# Editing a nanobody against an Antarcticimicrobium globin

Target, a globin from Antarcticimicrobium (possibly one domain of it): MLTNDLCETLPLVFQNKARIADRFYQAMFRLAPETRAHFGGGFGEQKSVFAMLIVKIAQSAGNPDALEQIARHMVEVHRRHGISAADFRIAGRALREALESSLSEGLTVRQLARWTRVADTLIQRMIALSD

Starting nanobody, numbered sequentially like the target: QVQLVESGGGLVQPGGSLRLSCAASGFFIDLASMYWVRQAPGKGPEWLSHMKYDGSIKKYTDSVKGRFTISRDNAKNTLYLQMNSLKPDDTAVYYCVAKVYFSLGELYWGQGTQVTVSS

In silico complex, binder last:
Amino acid sequence: MLTNDLCETLPLVFQNKARIADRFYQAMFRLAPETRAHFGGGFGEQKSVFAMLIVKIAQSAGNPDALEQIARHMVEVHRRHGISAADFRIAGRALREALESSLSEGLTVRQLARWTRVADTLIQRMIALSD
Amino acid sequence: QVQLVESGGGLVQPGGSLRLSCAASGFFIDLASMYWVRQAPGKGPEWLSHMKYDGSIKKYTDSVKGRFTISRDNAKNTLYLQMNSLKPDDTAVYYCVAKVYFSLGELYWGQGTQVTVSS
Repeated sequence: MLTNDLCETLPLVFQNKARIADRFYQAMFRLAPETRAHFGGGFGEQKSVFAMLIVKIAQSAGNPDALEQIARHMVEVHRRHGISAADFRIAGRALREALESSLSEGLTVRQLARWTRVADTLIQRMIALSD
Repeated sequence: QVQLVESGGGLVQPGGSLRLSCAASGFFIDLASMYWVRQAPGKGPEWLSHMKYDGSIKKYTDSVKGRFTISRDNAKNTLYLQMNSLKPDDTAVYYCVAKVYFSLGELYWGQGTQVTVSS
């Protein structure tokens, strides 16, 4: 079943959650340097919480309702910052880059494509909810 | 909207127990730092305990250590405070407070629930 393929790769995603988070923020700050100003003196905690978000996404990959709730959560917590659909598109590019660079050696091409599809689905929902 | 709704307060005799609940919406409590705070009549706020996003507990204030236990249920998005061996000095309004990440780091406060410990 499709969820079994994802379940087999969960340990690798969990082992790399901190790397994924680090590379996500590196890509975000490269693609949209102005976003760095939104983070105060708690950036280390911000990366750690993003790594926990990666775990939550991974655990929810086979559950469309759970992914929907993650999307709603992310849109809600960013709502008062004026974050737009365009900003979420940049975040989606950063997330895809982080997943590819962090997981490609440990996953088959099919497994990596499945994870990038999960990420793309989540981002598209966030964009739709923000518009 | 980010919301926190406390419940479970009430009148209890000294030595009794209560379990407070804090139902969170608009964010995931395992992506936030959560606090219990109380304010007794005529006193400033007292920060009782802190649960970090990863589930670790930073500390309990001395006045409640060994008697109160913070916990959470991530599936229900609910924070709890188990209060045992209650004393009249525990009479206060109890607040759930959240530091929600992926925002400006501001704190969100619930409306509070009254706990009254008296004979």

All structures and binding effects here are computed predictions, not measurements.

## S103A

The binder's S103, in CDR3, rests against the target's H81. Does its hydroxyl matter?

Prediction: The edit is harmless but no help, so serine stays. Alanine touches the target's F39 instead, and the hydroxyl seems dispensable in this design.

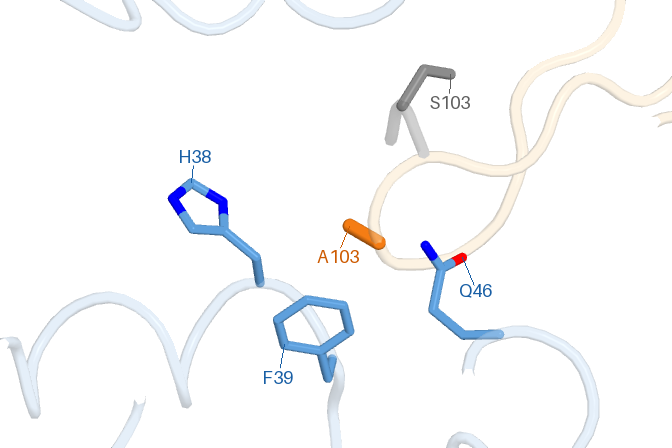
S103A near the target's H38, F39 and Q46, with the old binder laid onto the new pose (old side chain gray, new orange, target residues blue). These views use one predicted model apiece and draw its polar contacts as dashes; the text goes by what most predictions agree on, which may be fewer bonds.

## Y101F

Y101 in CDR3 hydrogen-bonds to the target's E45 and lies against E45, Q46 and V49. Is the ring alone enough?

Prediction: The variant underperforms in silico and is dropped. It cannot be placed reliably, but phenylalanine lacks only the hydroxyl, which probably suits this polar patch.

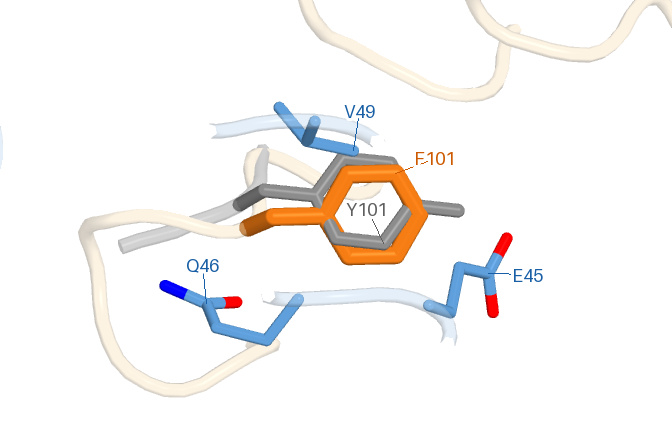
Y101F with the target's E45, Q46 and V49.

## L104Y

The binder's L104, also in CDR3, leans on the target's H81. What happens with an aromatic ring here?

Prediction: The modelled interaction gets much stronger, making this the best design so far. Tyrosine reaches the target's H38, F39, H78 and H81, a cluster of rings that likely favors an aromatic partner. The binder's S103 also gains hydrogen bonds to the target's H81 and V77 backbone.

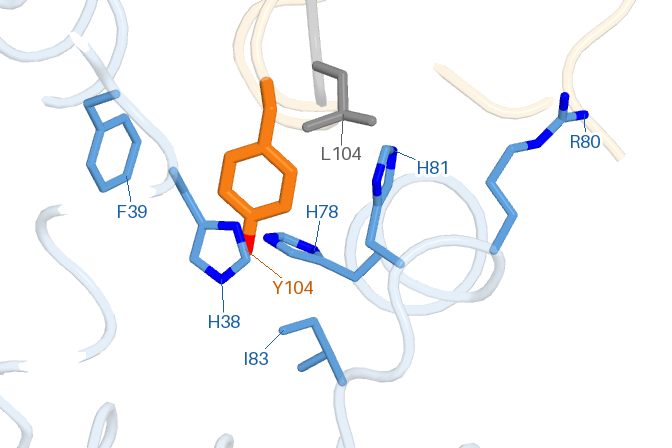
L104Y among the target's H38, F39, H78 and H81.

## D30T/Y53A/F102A/S103D

D30 in CDR1 forms a salt bridge with the target's K56, and Y53 in CDR2 covers its E45, S48 and V49. In CDR3, F102 meets the target's V49, F50, L53 and M74, while S103 bonds to V77 and H81. How does replacing all four fare?

Prediction: A large loss, with no dependable pose, and the edits are discarded. Removing a salt bridge and two rings could explain it, though no edit is isolated.

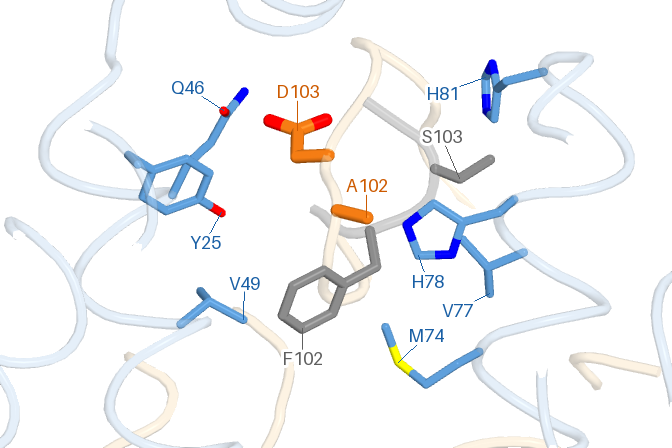
F102A/S103D near the target's V49, M74, V77, H78 and H81.

## F27Y/Y101L/F102W/Y104N

F27 in CDR1 grazes the target's H73 and V77. The binder's Y101 bonds to the target's E45, F102 fills the hydrophobic patch around L53, and Y104 sits in the ring cluster. Can these aromatics be exchanged?

Prediction: The variant underperforms badly in silico and is set aside. Its placement is uncertain; losing both CDR3 tyrosines is a plausible cause, but the four effects cannot be separated.

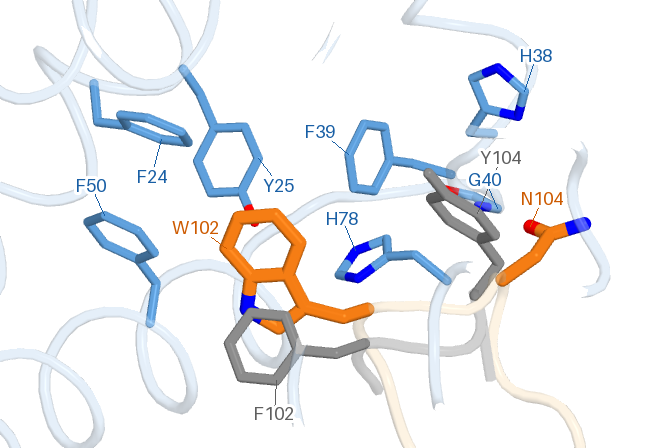
F102W/Y104N near the target's H38, F39, F50 and H78.

## Y108N

Y108 in CDR3 lies against the target's R80. Would a small polar side chain serve?

Prediction: The edit is very harmful, so tyrosine stays. Asparagine hydrogen-bonds to the target's R80, while the binder's F28 loses touch with the target's Q69. Nonpolar bulk may matter more than that bond, although the contacts hardly explain so large a change.

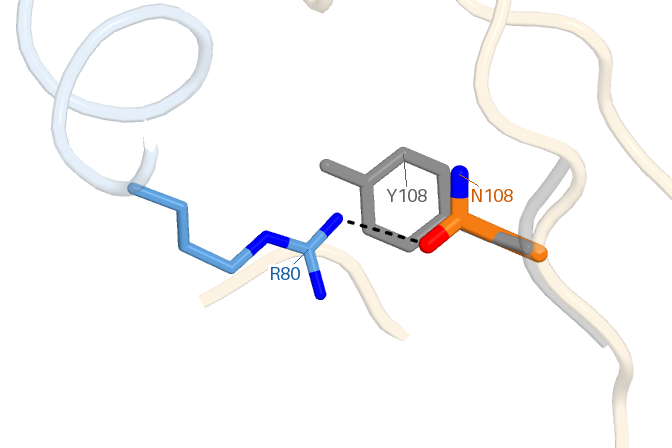
Y108N beside the target's R80.

## S103P

The binder's S103 now hydrogen-bonds to the target's H81 and V77 backbone. What does proline do in its place?

Prediction: A gain, and the variant becomes the best design so far. Proline nestles against the target's H78 and H81, and its backbone bonds to Q46. Its rigidity may hold CDR3 in a favorable shape, outweighing serine's lost bonds and the binder's Y104 slipping from those histidines.

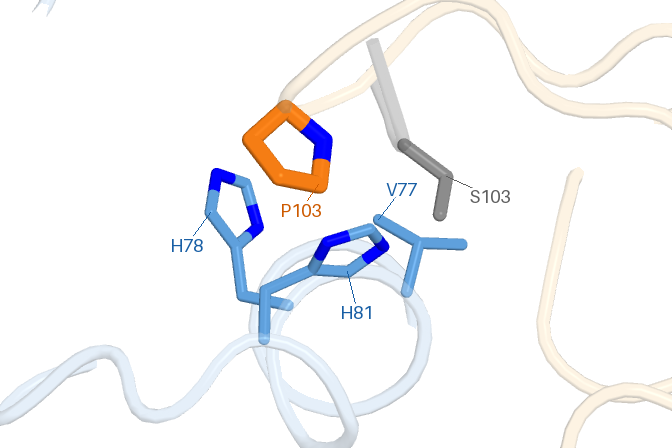
S103P with the target's V77, H78 and H81, the old binder laid onto the new pose.

## G26H/A32S/F102L/Y108I

In CDR1, G26 skims the target's H73, E76 and V77, and A32 has no lasting contact. In CDR3, F102 meets the target's V49, F50, L53 and M74, while Y108 now only brushes V77 and H81. What do these edits do together?

Prediction: The variant outperforms the best design so far in silico, and all four edits carry forward. H26 rests on the target's E76, L102 keeps V49 and L53, I108 grazes R80, and S32 makes no steady contact. The binder's framework V2 gains packing against the target's E76 and R80, while Y101 loses its hydrogen bond to E45. Closer packing around the target's E76 may help, but no single edit can be credited.

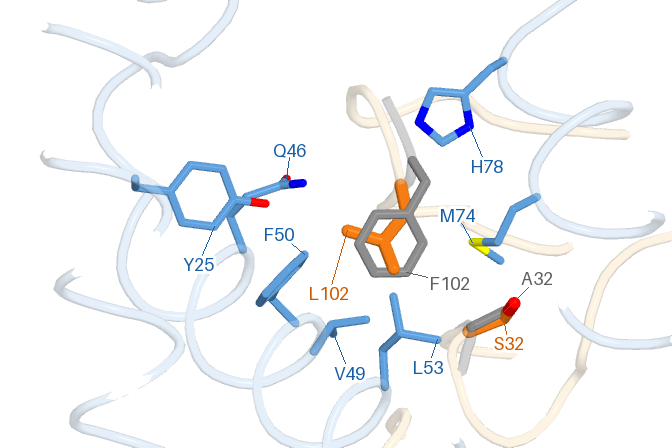
F102L/A32S with the target's V49, F50, L53 and M74.

## F28Y/K52E/Y53A/I108E

F28 in CDR1 contacts the target's K56, Q69, I70 and H73. In CDR2, K52 brushes the target's E45, and Y53 spans E45, S48, V49 and M52. I108 lightly touches the target's R80. How does this combination fare?

Prediction: The modelled interaction gets much weaker, and nothing is kept. E108 forms a salt bridge with the target's R80, but Y28 loses Q69, A53 retains only M52, and E52 sits near the like-charged E45. Repulsion and lost packing may both contribute.

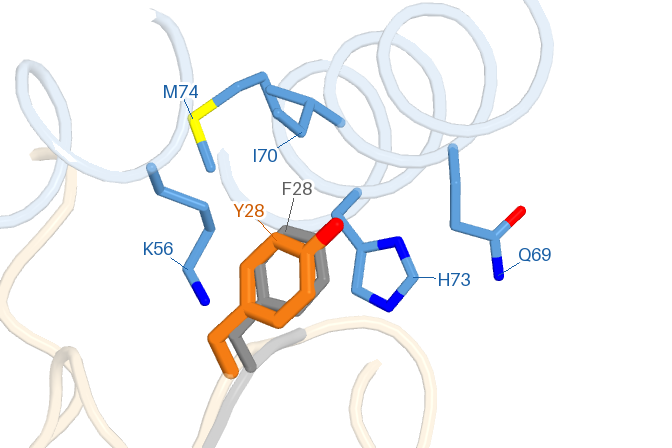
F28Y with the target's K56, Q69, I70 and H73.

## Y104L

The binder's Y104 now touches the target's H38, F39, H81 and I83. With its neighbors changed, can it return to leucine?

Prediction: A large loss, so tyrosine remains. Leucine keeps the target's H38, F39 and H81 but misses I83, and the binder's L102 loses the target's L53. Together with L104Y, this suggests the site needs tyrosine's longer, flatter side chain.

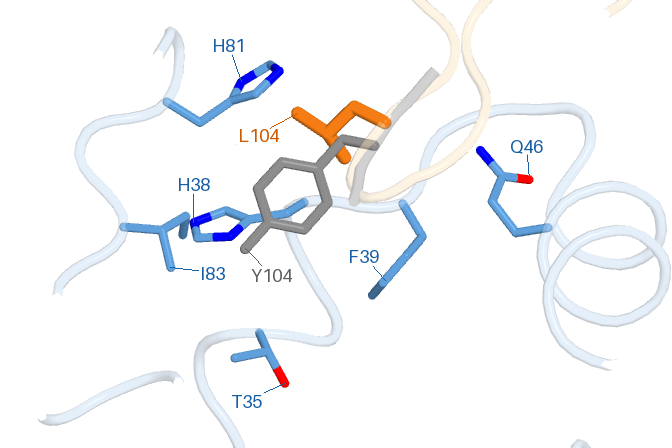
Y104L near the target's H38, F39, H81 and I83.

## L102H

The binder's L102 sits against the target's V49 and L53. Can histidine take that place?

Prediction: The edit is strongly harmful and is rejected. Histidine makes no lasting contact with the target. Its polar ring probably suits this greasy patch poorly, whereas phenylalanine and leucine both settle there.

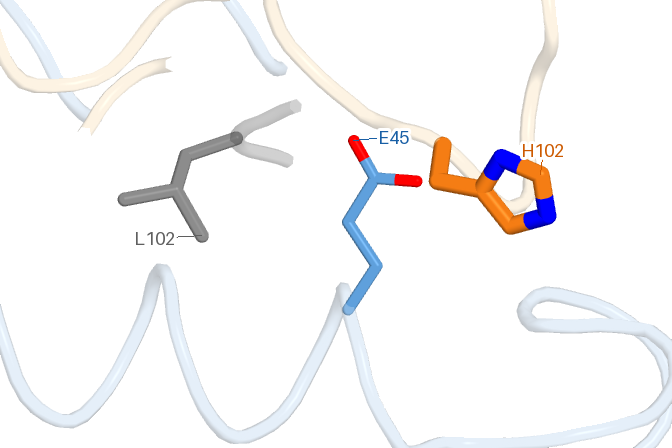
L102H and the target's E45, with the old binder laid onto the new pose.

## H26N/D30P/L31V/Y53W

In CDR1, H26 touches the target's E76, D30 pairs with K56, and L31 contacts V49, M52, L53 and K56. The binder's Y53 covers the target's E45, S48, V49 and M52. What follows from changing them all?

Prediction: The variant underperforms severely in silico and is not retained. With no trustworthy pose, a lost salt bridge, a constrained CDR1 and crowding by tryptophan remain only possible causes.

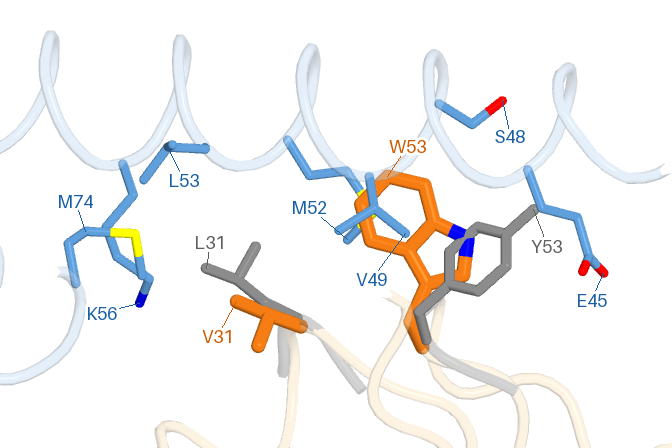
Y53W/L31V near the target's S48, V49, M52 and L53, the variant laid onto the earlier design's pose.

## H26L/F27Y/L31V/G105D

The binder's H26 meets the target's E76, and L31 lies among V49, M52, L53 and K56. F27 brushes the target's H73 and V77, and G105 in CDR3 grazes Q46. How does the interface respond?

Prediction: A large loss, leaving the best design so far unchanged. Y27 settles against the target's H73 and D105 bonds to Q46, but L26 and V31 make only glancing contacts. Their looser fit may outweigh the additions, though none is tested alone.

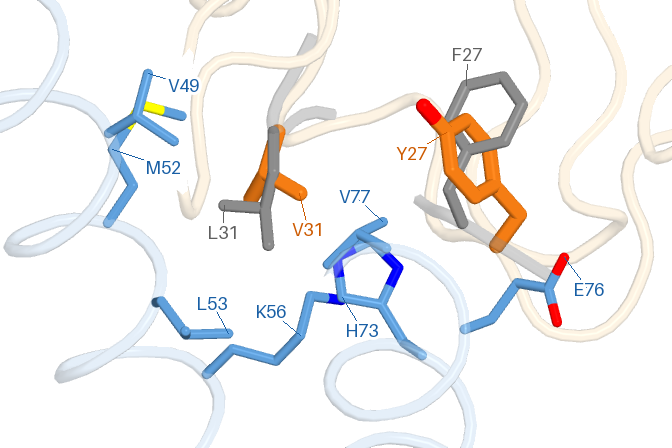
L31V/F27Y with the target's V49, M52, L53, K56 and H73.

## Y53D

The binder's Y53 stretches across the target's E45, S48, V49 and M52. What about a short, acidic replacement?

Prediction: The modelled interaction gets far weaker, so tyrosine stays. Aspartate reaches only the target's V49. It likely covers too little surface, and its charge may be unwelcome near the target's E45.

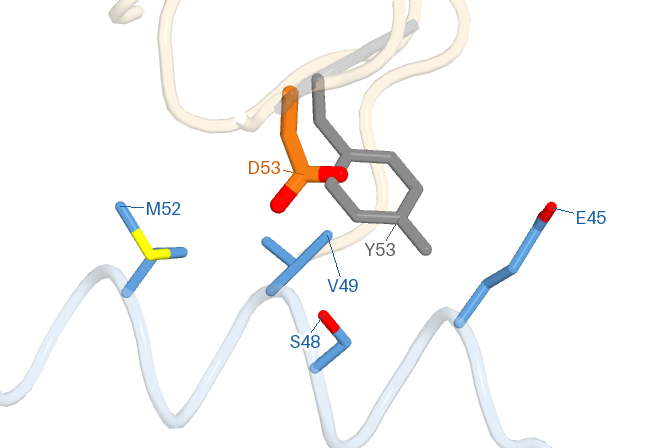
Y53D with the target's E45, S48, V49 and M52.

## P103K

The binder's P103 touches the target's V77, H78, H81 and I83, with a backbone bond to Q46. Does a long, charged side chain fit?

Prediction: The edit is very harmful and is dropped. Lysine lies against the target's H38 and F39 instead, and the binder's L102 loses the target's L53. Since serine, alanine and proline are all accommodated, the site seems to prefer compact, uncharged residues.

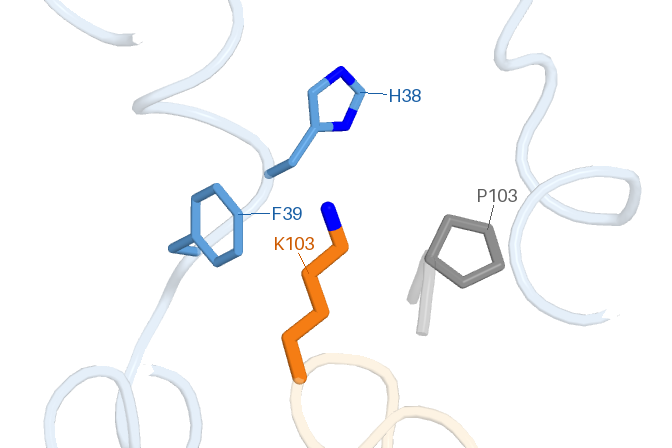
P103K near the target's H38 and F39, with the old binder laid onto the new pose.

## The final design

The overall best carries G26H/A32S/F102L/S103P/L104Y/Y108I and far outperforms the start in silico, with a confidently modelled interface.

Final sequence: QVQLVESGGGLVQPGGSLRLSCAASHFFIDLSSMYWVRQAPGKGPEWLSHMKYDGSIKKYTDSVKGRFTISRDNAKNTLYLQMNSLKPDDTAVYYCVAKVYLPYGELIWGQGTQVTVSS

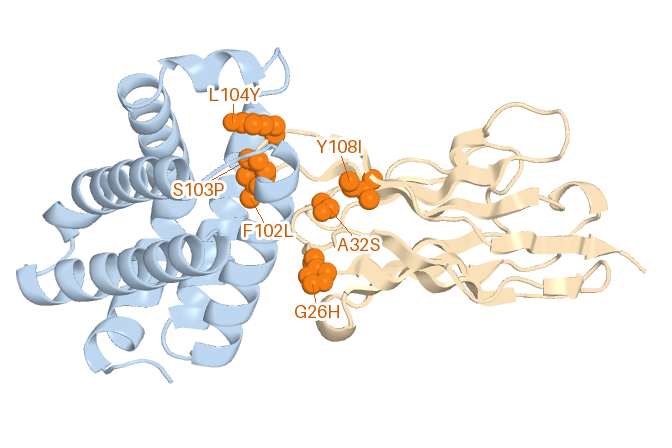
The final complex, with the target pale blue, the binder pale orange and side chains that differ from the start as orange spheres.

## What this target wants

The predictions favor a CDR3 with tyrosine at 101 beside the target's E45, a hydrophobic residue at 102 against V49 and L53, proline at 103 by H78 and H81, and tyrosine at 104 among H38, F39, H81 and I83. They also favor tyrosine at binder position 53 across the target's E45 to M52 surface and, more tentatively, nonpolar bulk at 108.

The binder's V2, H26, F28, L31 and V100 add packing, while D30, K99 and E106 form salt bridges with the target's K56, E45 and R80, respectively. None of these is tested alone.

The predictions argue against phenylalanine at binder position 101, histidine at 102, lysine at 103, leucine at 104, aspartate at 53 and asparagine at 108. A new hydrogen bond or salt bridge does not appear to compensate for lost packing.